The target is a bromodomain-containing protein.

Target sequence: TNDHVPRIILMEMEAHADAWPFLEPVNPRLVPGYRRIIKNPMDFLTMRERLLQGAYCSCDEFAADAQLVFNNCELFNEDTSEVGMAGHSMRRFFESRWAEFYSNKDK

Starting nanobody, numbered sequentially along the chain: QLQLVESGGGLVQAGGSMRLSCAASGSISKYLIGWHRQAPGKQRELVAAIRRSVTQYDDSVKGRFTISRDNTKNTVYLQMNSLKVEDTAVYYCARLDISGYYEYYYWGQGTQVTVSS

This is the structural model for those sequences.
Amino acid sequence: TNDHVPRIILMEMEAHADAWPFLEPVNPRLVPGYRRIIKNPMDFLTMRERLLQGAYCSCDEFAADAQLVFNNCELFNEDTSEVGMAGHSMRRFFESRWAEFYSNKDK
Amino acid sequence: QLQLVESGGGLVQAGGSMRLSCAASGSISKYLIGWHRQAPGKQRELVAAIRRSVTQYDDSVKGRFTISRDNTKNTVYLQMNSLKVEDTAVYYCARLDISGYYEYYYWGQGTQVTVSS
């Protein structure tokens, strides 16, 4: 499976103004309850490492990790909090870019 | 004052199914709600959580348990399938209020689930 699209989209997410909560793993020492509530943490740095190591066997696996970042954020944070809003913004950005690449693949 | 009341527990044979209910005295629609369990001699652990449409499961129950909610009834459900003796525990519903660096729990009284071999 080609990792060209994941590399582009991850770079764009890392550079996005609302990416700040997701650039590195959440530090559970600083965030009470996180380890107990979020069973499968994910973040953009971990995704970057997996991409560089060739760990994504398909683009769908990459997309699943991206959605995991946003699902964890939605589960843990209120929608109106700064972090909650950033998560919704980043999901909208990801889904828009994903659709642009894959809605045009038959043309 | 929010109250949570669990029901639906009881005795069931291994391989069987059971649905637990958590009735809230107030709205739950935007809150993080979790089902937790505590087996004898063990610490209470979160097994399933829901906020709006997002769900998460502990690995030990993934694929067997399903958390869901009915906001019109202010009720959260835990559907438990393919039950194992290891699932025997008191099951607790909780609303988890997480605000910044603080966390608050509103617990129900619990319902016993016993899985017999």

All structures and changes in binding described here come from computation, not measurement.

## Mutant 1

Binder isoleucine 98, which rests against target Ile37 and Phe76 from CDR3, is mutated to phenylalanine. Compared with the starting design, the mutant is predicted to bind more weakly and is set aside. Phe98 keeps both contacts and adds target Gly33, but binder Leu32 and Ala49 lose packing and Leu46 loses a backbone hydrogen bond. Accommodating the larger ring may cost more than it gains.

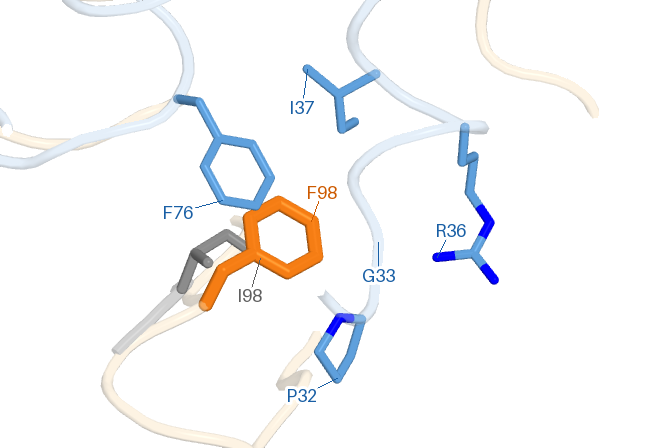
Isoleucine 98 (gray) to phenylalanine (orange), with target Gly33, Ile37 and Phe76 in blue. Dashes in these pictures mark polar contacts in a single prediction; the description keeps to bonds found in a majority of the models.

## Mutant 2

Binder tyrosine 105, a CDR3 residue grazing target Arg36 and Ile37, is mutated to tryptophan. This mutant is expected to bind the target less well and is dropped. Trp105 settles against Ile37, while binder Leu32 and Ile98 lose that contact and Gln56 leaves target Ile38. The bulkier ring probably displaces existing packing.

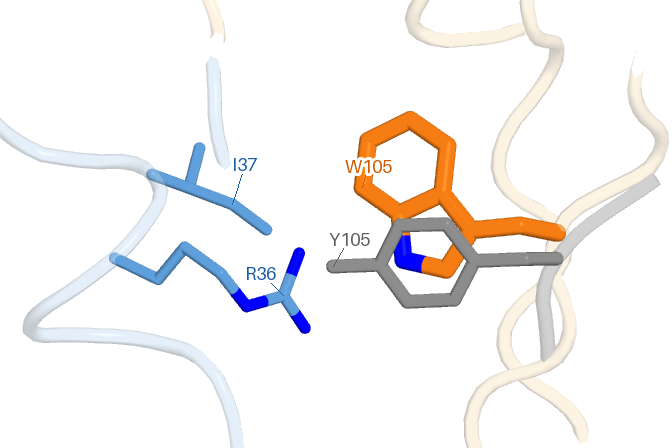
Tyrosine 105 to tryptophan, beside target Arg36 and Ile37.

## Mutant 3

Four binder mutations are combined: glutamine 56 to asparagine, aspartate 58 to lysine, isoleucine 98 to leucine and tyrosine 105 to aspartate. In CDR2, Gln56 hydrogen-bonds to the backbone of target Ile37 and Lys39, and Asp58 forms a salt bridge with Lys39. Ile98 and Tyr105 lie by target Ile37.

Grafting these onto the starting design greatly loosens its predicted grip, and none is kept. No reliable bound arrangement emerges. Asparagine may be too short to reach the backbone, and lysine may repel Lys39, but the individual effects cannot be separated.

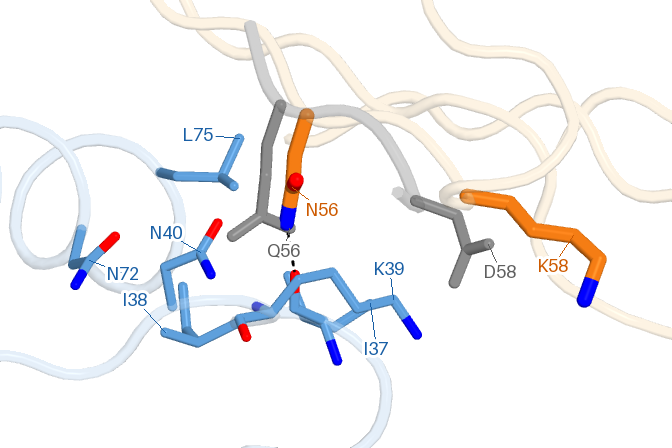
Glutamine 56 to asparagine and aspartate 58 to lysine, near target Ile37, Ile38, Lys39 and Leu75.

## Mutant 4

The binder mutations are isoleucine 33 to methionine, leucine 96 to methionine, isoleucine 98 to phenylalanine and tyrosine 101 to serine. Ile33 in CDR1 has no consistent target partner. In CDR3, Leu96 touches target Ile37, Ile98 touches Ile37 and Phe76, and Tyr101 lies against Pro32.

With these mutations, the modelled hold on the target tightens, and the mutant becomes the working design. Met33 stays off the interface, Met96 and Ser101 only brush their partners, and Phe98 adds target Gly33. Since Phe98 alone is unfavorable, the other changes may help accommodate it or bring benefits of their own. The contacts do not settle which.

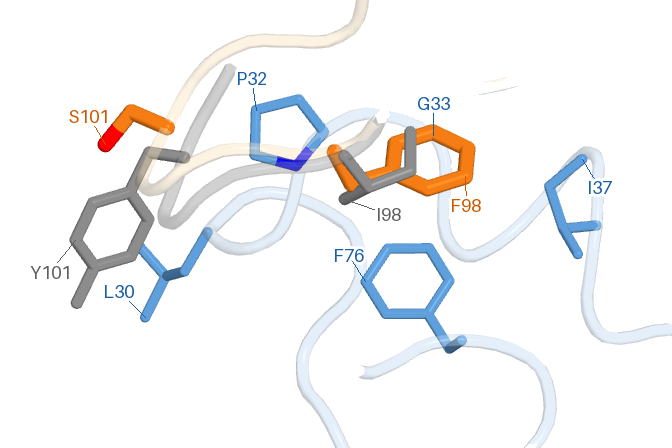
Isoleucine 98 to phenylalanine and tyrosine 101 to serine, with target Pro32, Gly33, Ile37 and Phe76.

## Mutant 5

Binder leucine 32, which lies against target Leu75 from CDR1, is mutated to lysine. Relative to the working design, predicted binding is far weaker, so leucine stays. The mutant cannot be placed on the target with confidence. A likely reason is the cost of stripping water from a charged group in a nonpolar contact.

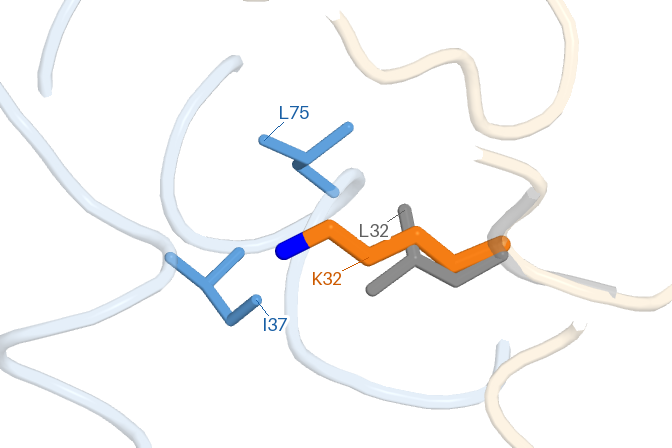
Leucine 32 to lysine, overlaid on the earlier design's pose, with target Ile37 and Leu75.

## Mutant 6

Binder serine 101, in marginal contact with target Pro32, is mutated to alanine. The mutant is computed to bind about equally well, and serine is retained. Ala101 likewise just grazes Pro32, suggesting that the hydroxyl contributes little.

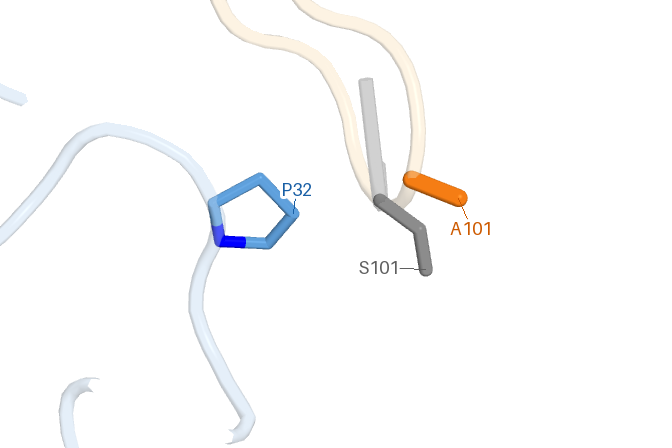
Serine 101 to alanine, beside target Pro32.

## Mutant 7

Binder glutamate 103, the CDR3 salt-bridge partner of target Arg36, is mutated to arginine. Introducing this into the working design sharply loosens its modelled grip, and the mutant is discarded. Its binding mode is uncertain. Reversing the charge presumably turns attraction to Arg36 into repulsion.

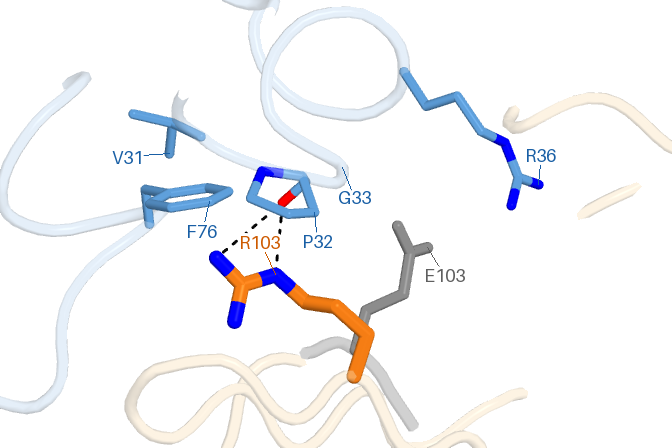
Glutamate 103 to arginine, near target Pro32, Gly33 and Arg36.

## Mutant 8

Binder phenylalanine 98, which covers target Gly33, Ile37 and Phe76, is mutated to tyrosine. With this mutation the predicted hold loosens, so phenylalanine remains. Tyr98 keeps those partners and reaches target Pro32, while binder Leu32 regains Ile37. These gains do not explain the result, although the hydroxyl may be poorly solvated in this largely nonpolar patch.

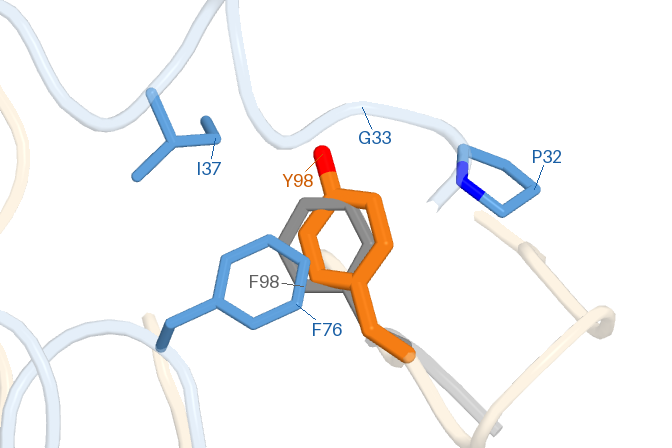
Phenylalanine 98 to tyrosine, among target Pro32, Gly33, Ile37 and Phe76.

## Mutant 9

Binder arginine 51 is mutated to threonine. This CDR2 arginine hydrogen-bonds to the backbone of target Glu74, Leu75 and Phe76 and leans on Leu75. Against the working design, the mutant is predicted to bind much more weakly and is rejected. No well-defined complex results. Arginine suits the exposed carbonyls at the end of a helix, and threonine probably lacks the reach and donor groups to replace it.

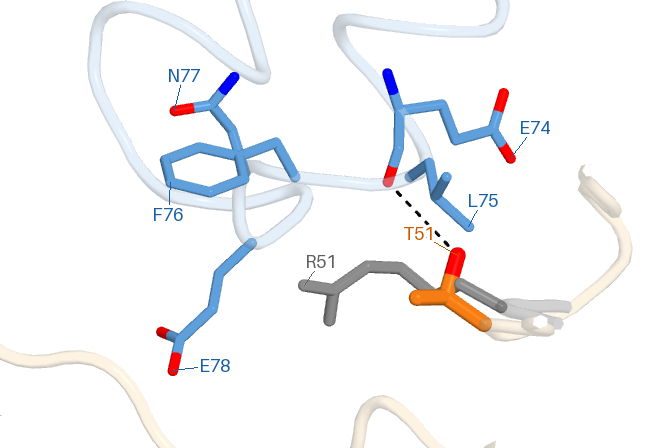
Arginine 51 to threonine, with target Glu74 through Glu78.

## Mutant 10

Binder tyrosine 105, which in the working design hydrogen-bonds to target Arg36, is mutated to arginine. The mutant is expected to bind far worse and is not kept. Its position on the target is unresolved. A positive charge beside Arg36 is plausibly repulsive, and the earlier tryptophan result suggests that tyrosine's size also suits the site.

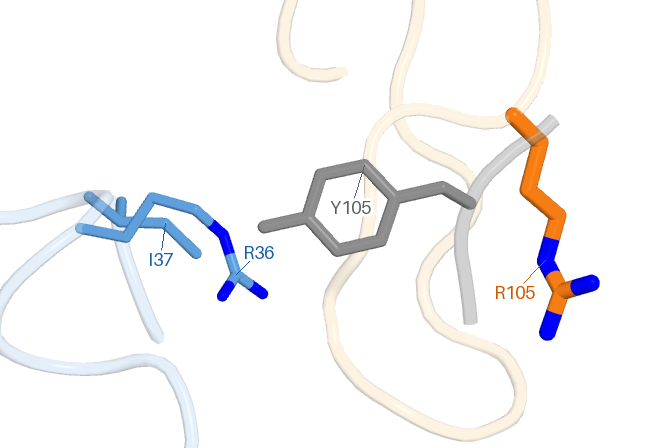
Tyrosine 105 to arginine, beside target Arg36 and Ile37.

## Mutant 11

Binder serine 101, at the edge of target Pro32, is mutated to isoleucine. Grafting this onto the working design leaves its computed grip essentially unchanged, and serine again stays. Ile101 still only skims Pro32. The similar behavior of serine, alanine and isoleucine points to a tolerant, peripheral position.

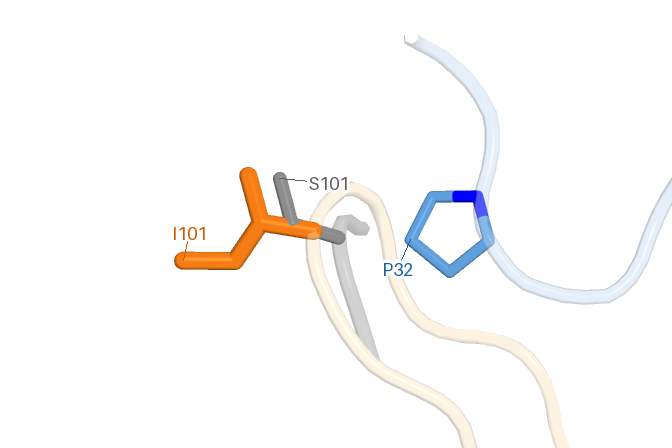
Serine 101 to isoleucine, beside target Pro32.

## Mutant 12

Binder tyrosine 57, a CDR2 residue lightly touching target Lys39, is mutated to aspartate. With this change the predicted hold loosens greatly, and tyrosine is retained. Asp57 makes no persistent target contact, but so small a loss does not account for the effect. The ring may instead support the binder segment that presents Gln56 and Asp58.

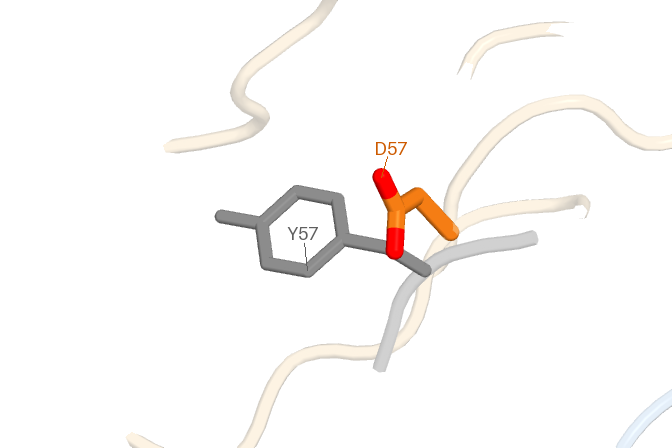
Tyrosine 57 to aspartate, with no target residue close enough to be drawn.

## Mutant 13

Binder tyrosine 31, a CDR1 residue without a stable target contact, is mutated to lysine. The mutant is predicted to bind more tightly than the working design and replaces it. Lys31 has no stable partner either, so direct contacts offer no explanation. Longer-range attraction to the acidic surface around target Glu78 is one possibility.

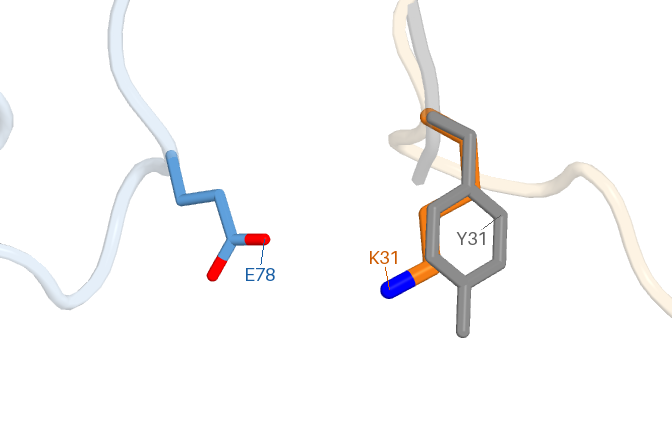
Tyrosine 31 to lysine, with target Glu78.

## Mutant 14

Binder arginine 52, which forms salt bridges from CDR2 to target Glu74 and Asp79, is mutated to asparagine. The mutant is computed to bind the target better and is carried forward. Asn52 hydrogen-bonds to both acidic residues and rests against Glu74. Binder Lys30 also gains a salt bridge to Asp79, and binder Arg51 now contacts target Glu78. The compact amide may satisfy both carboxylates while letting neighboring side chains approach.

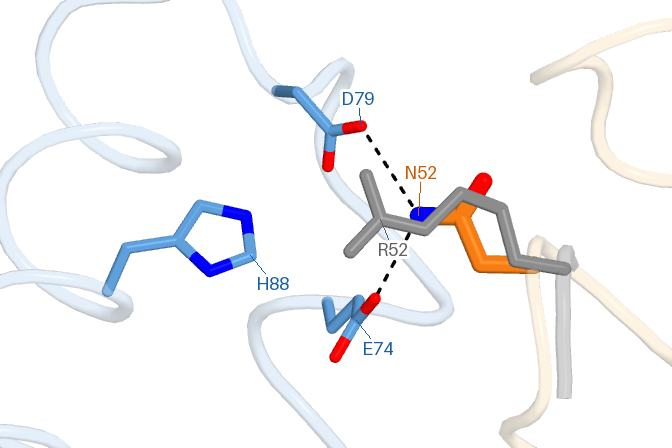
Arginine 52 to asparagine, near target Glu74, Asp79 and His88.

## Mutant 15

Binder valine 54, a CDR2 residue nestled against target Asn71, Glu74 and Leu75, is mutated to serine. Placing this in the working design greatly loosens its predicted grip, so valine stays. Ser54 keeps the same neighbors and adds a hydrogen bond to Glu74, but binder Gln56 loses its bond to the backbone of target Ile37. The new polar contact apparently cannot replace valine's nonpolar bulk, which may also help position Gln56.

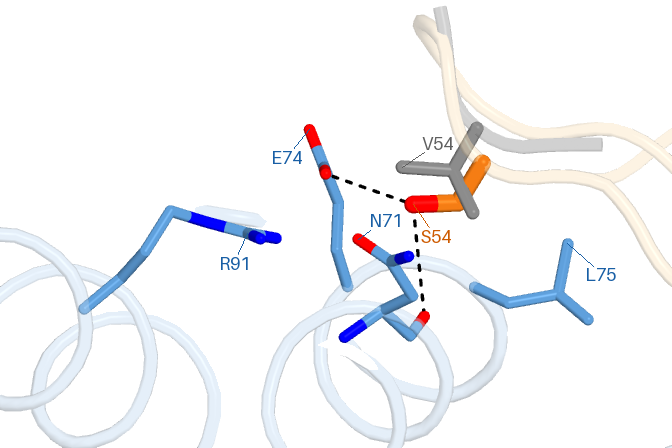
Valine 54 to serine, with target Asn71, Glu74 and Leu75.

## Mutant 16

Four binder positions return to their starting residues: methionine 33 to isoleucine, asparagine 52 to arginine, phenylalanine 98 to isoleucine and serine 101 to tyrosine. Asn52 bonds to target Glu74 and Asp79, and Phe98 covers target Gly33, Ile37 and Phe76. The other two have no lasting target contact.

With these reversions the modelled hold becomes far looser, and the working design stands. Arg52 pairs with Asp79, but the Glu74 contact and the salt bridge from binder Lys30 disappear. Ile98 no longer reaches Gly33, and Ile33 and Tyr101 remain unengaged. The losses suggest positions 52 and 98 as contributors, though this mutant isolates neither.

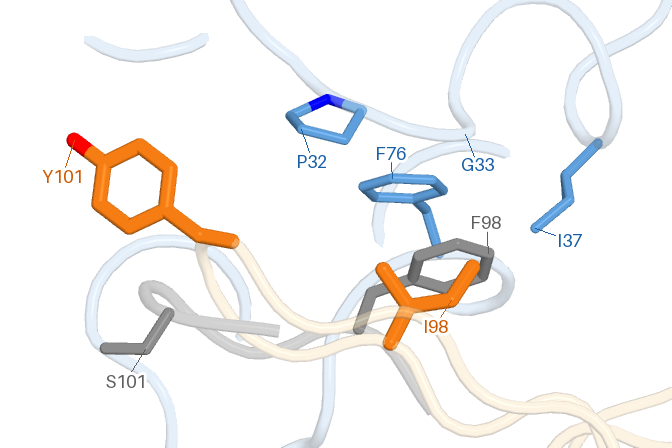
Phenylalanine 98 to isoleucine and serine 101 to tyrosine, with target Pro32, Gly33, Ile37 and Phe76.

## Final design and target preferences

Mutant 14 is the best design overall and is predicted to bind far better than the starting nanobody. It carries tyrosine 31 to lysine, isoleucine 33 to methionine, arginine 52 to asparagine, leucine 96 to methionine, isoleucine 98 to phenylalanine and tyrosine 101 to serine.

Final sequence: QLQLVESGGGLVQAGGSMRLSCAASGSISKKLMGWHRQAPGKQRELVAAIRNSVTQYDDSVKGRFTISRDNTKNTVYLQMNSLKVEDTAVYYCARMDFSGSYEYYYWGQGTQVTVSS

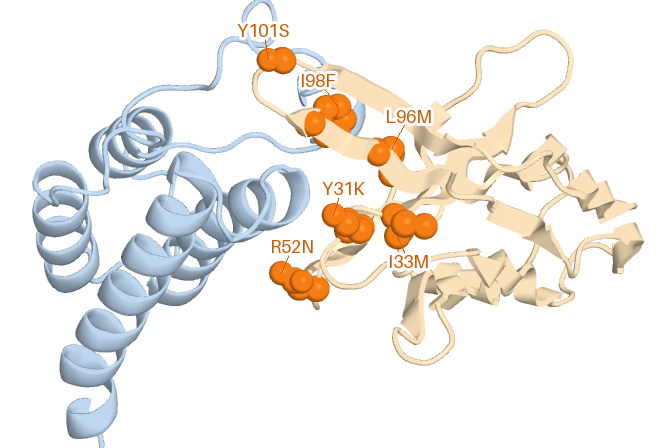
The final complex, with the target pale blue, the binder pale orange and side chains that differ from the start as orange spheres.

The predictions favor nonpolar cover for target Ile37, Leu75 and Phe76, supplied by binder Leu32, Val54, framework Leu46 and Phe98, with phenylalanine favored only alongside its accompanying mutations. Long hydrogen-bonding side chains at binder Arg51 and Gln56 engage the target backbone, although Gln56 is never mutated alone.

Around this core, the predictions favor complementary polar groups. Binder Asp58 meets target Lys39, while binder Glu103 and Tyr105 meet target Arg36. The acidic region of target Glu74, Glu78 and Asp79 is suited by a small amide at binder position 52 and lysines at 30 and 31. Position 101 tolerates several side chains.

The changes to avoid, on these predictions, are positive charges facing target Arg36 and probably Lys39, polar substitutions at binder positions 32, 54 and 98, a short side chain at 51, extra bulk at 105, and aspartate in place of Tyr57.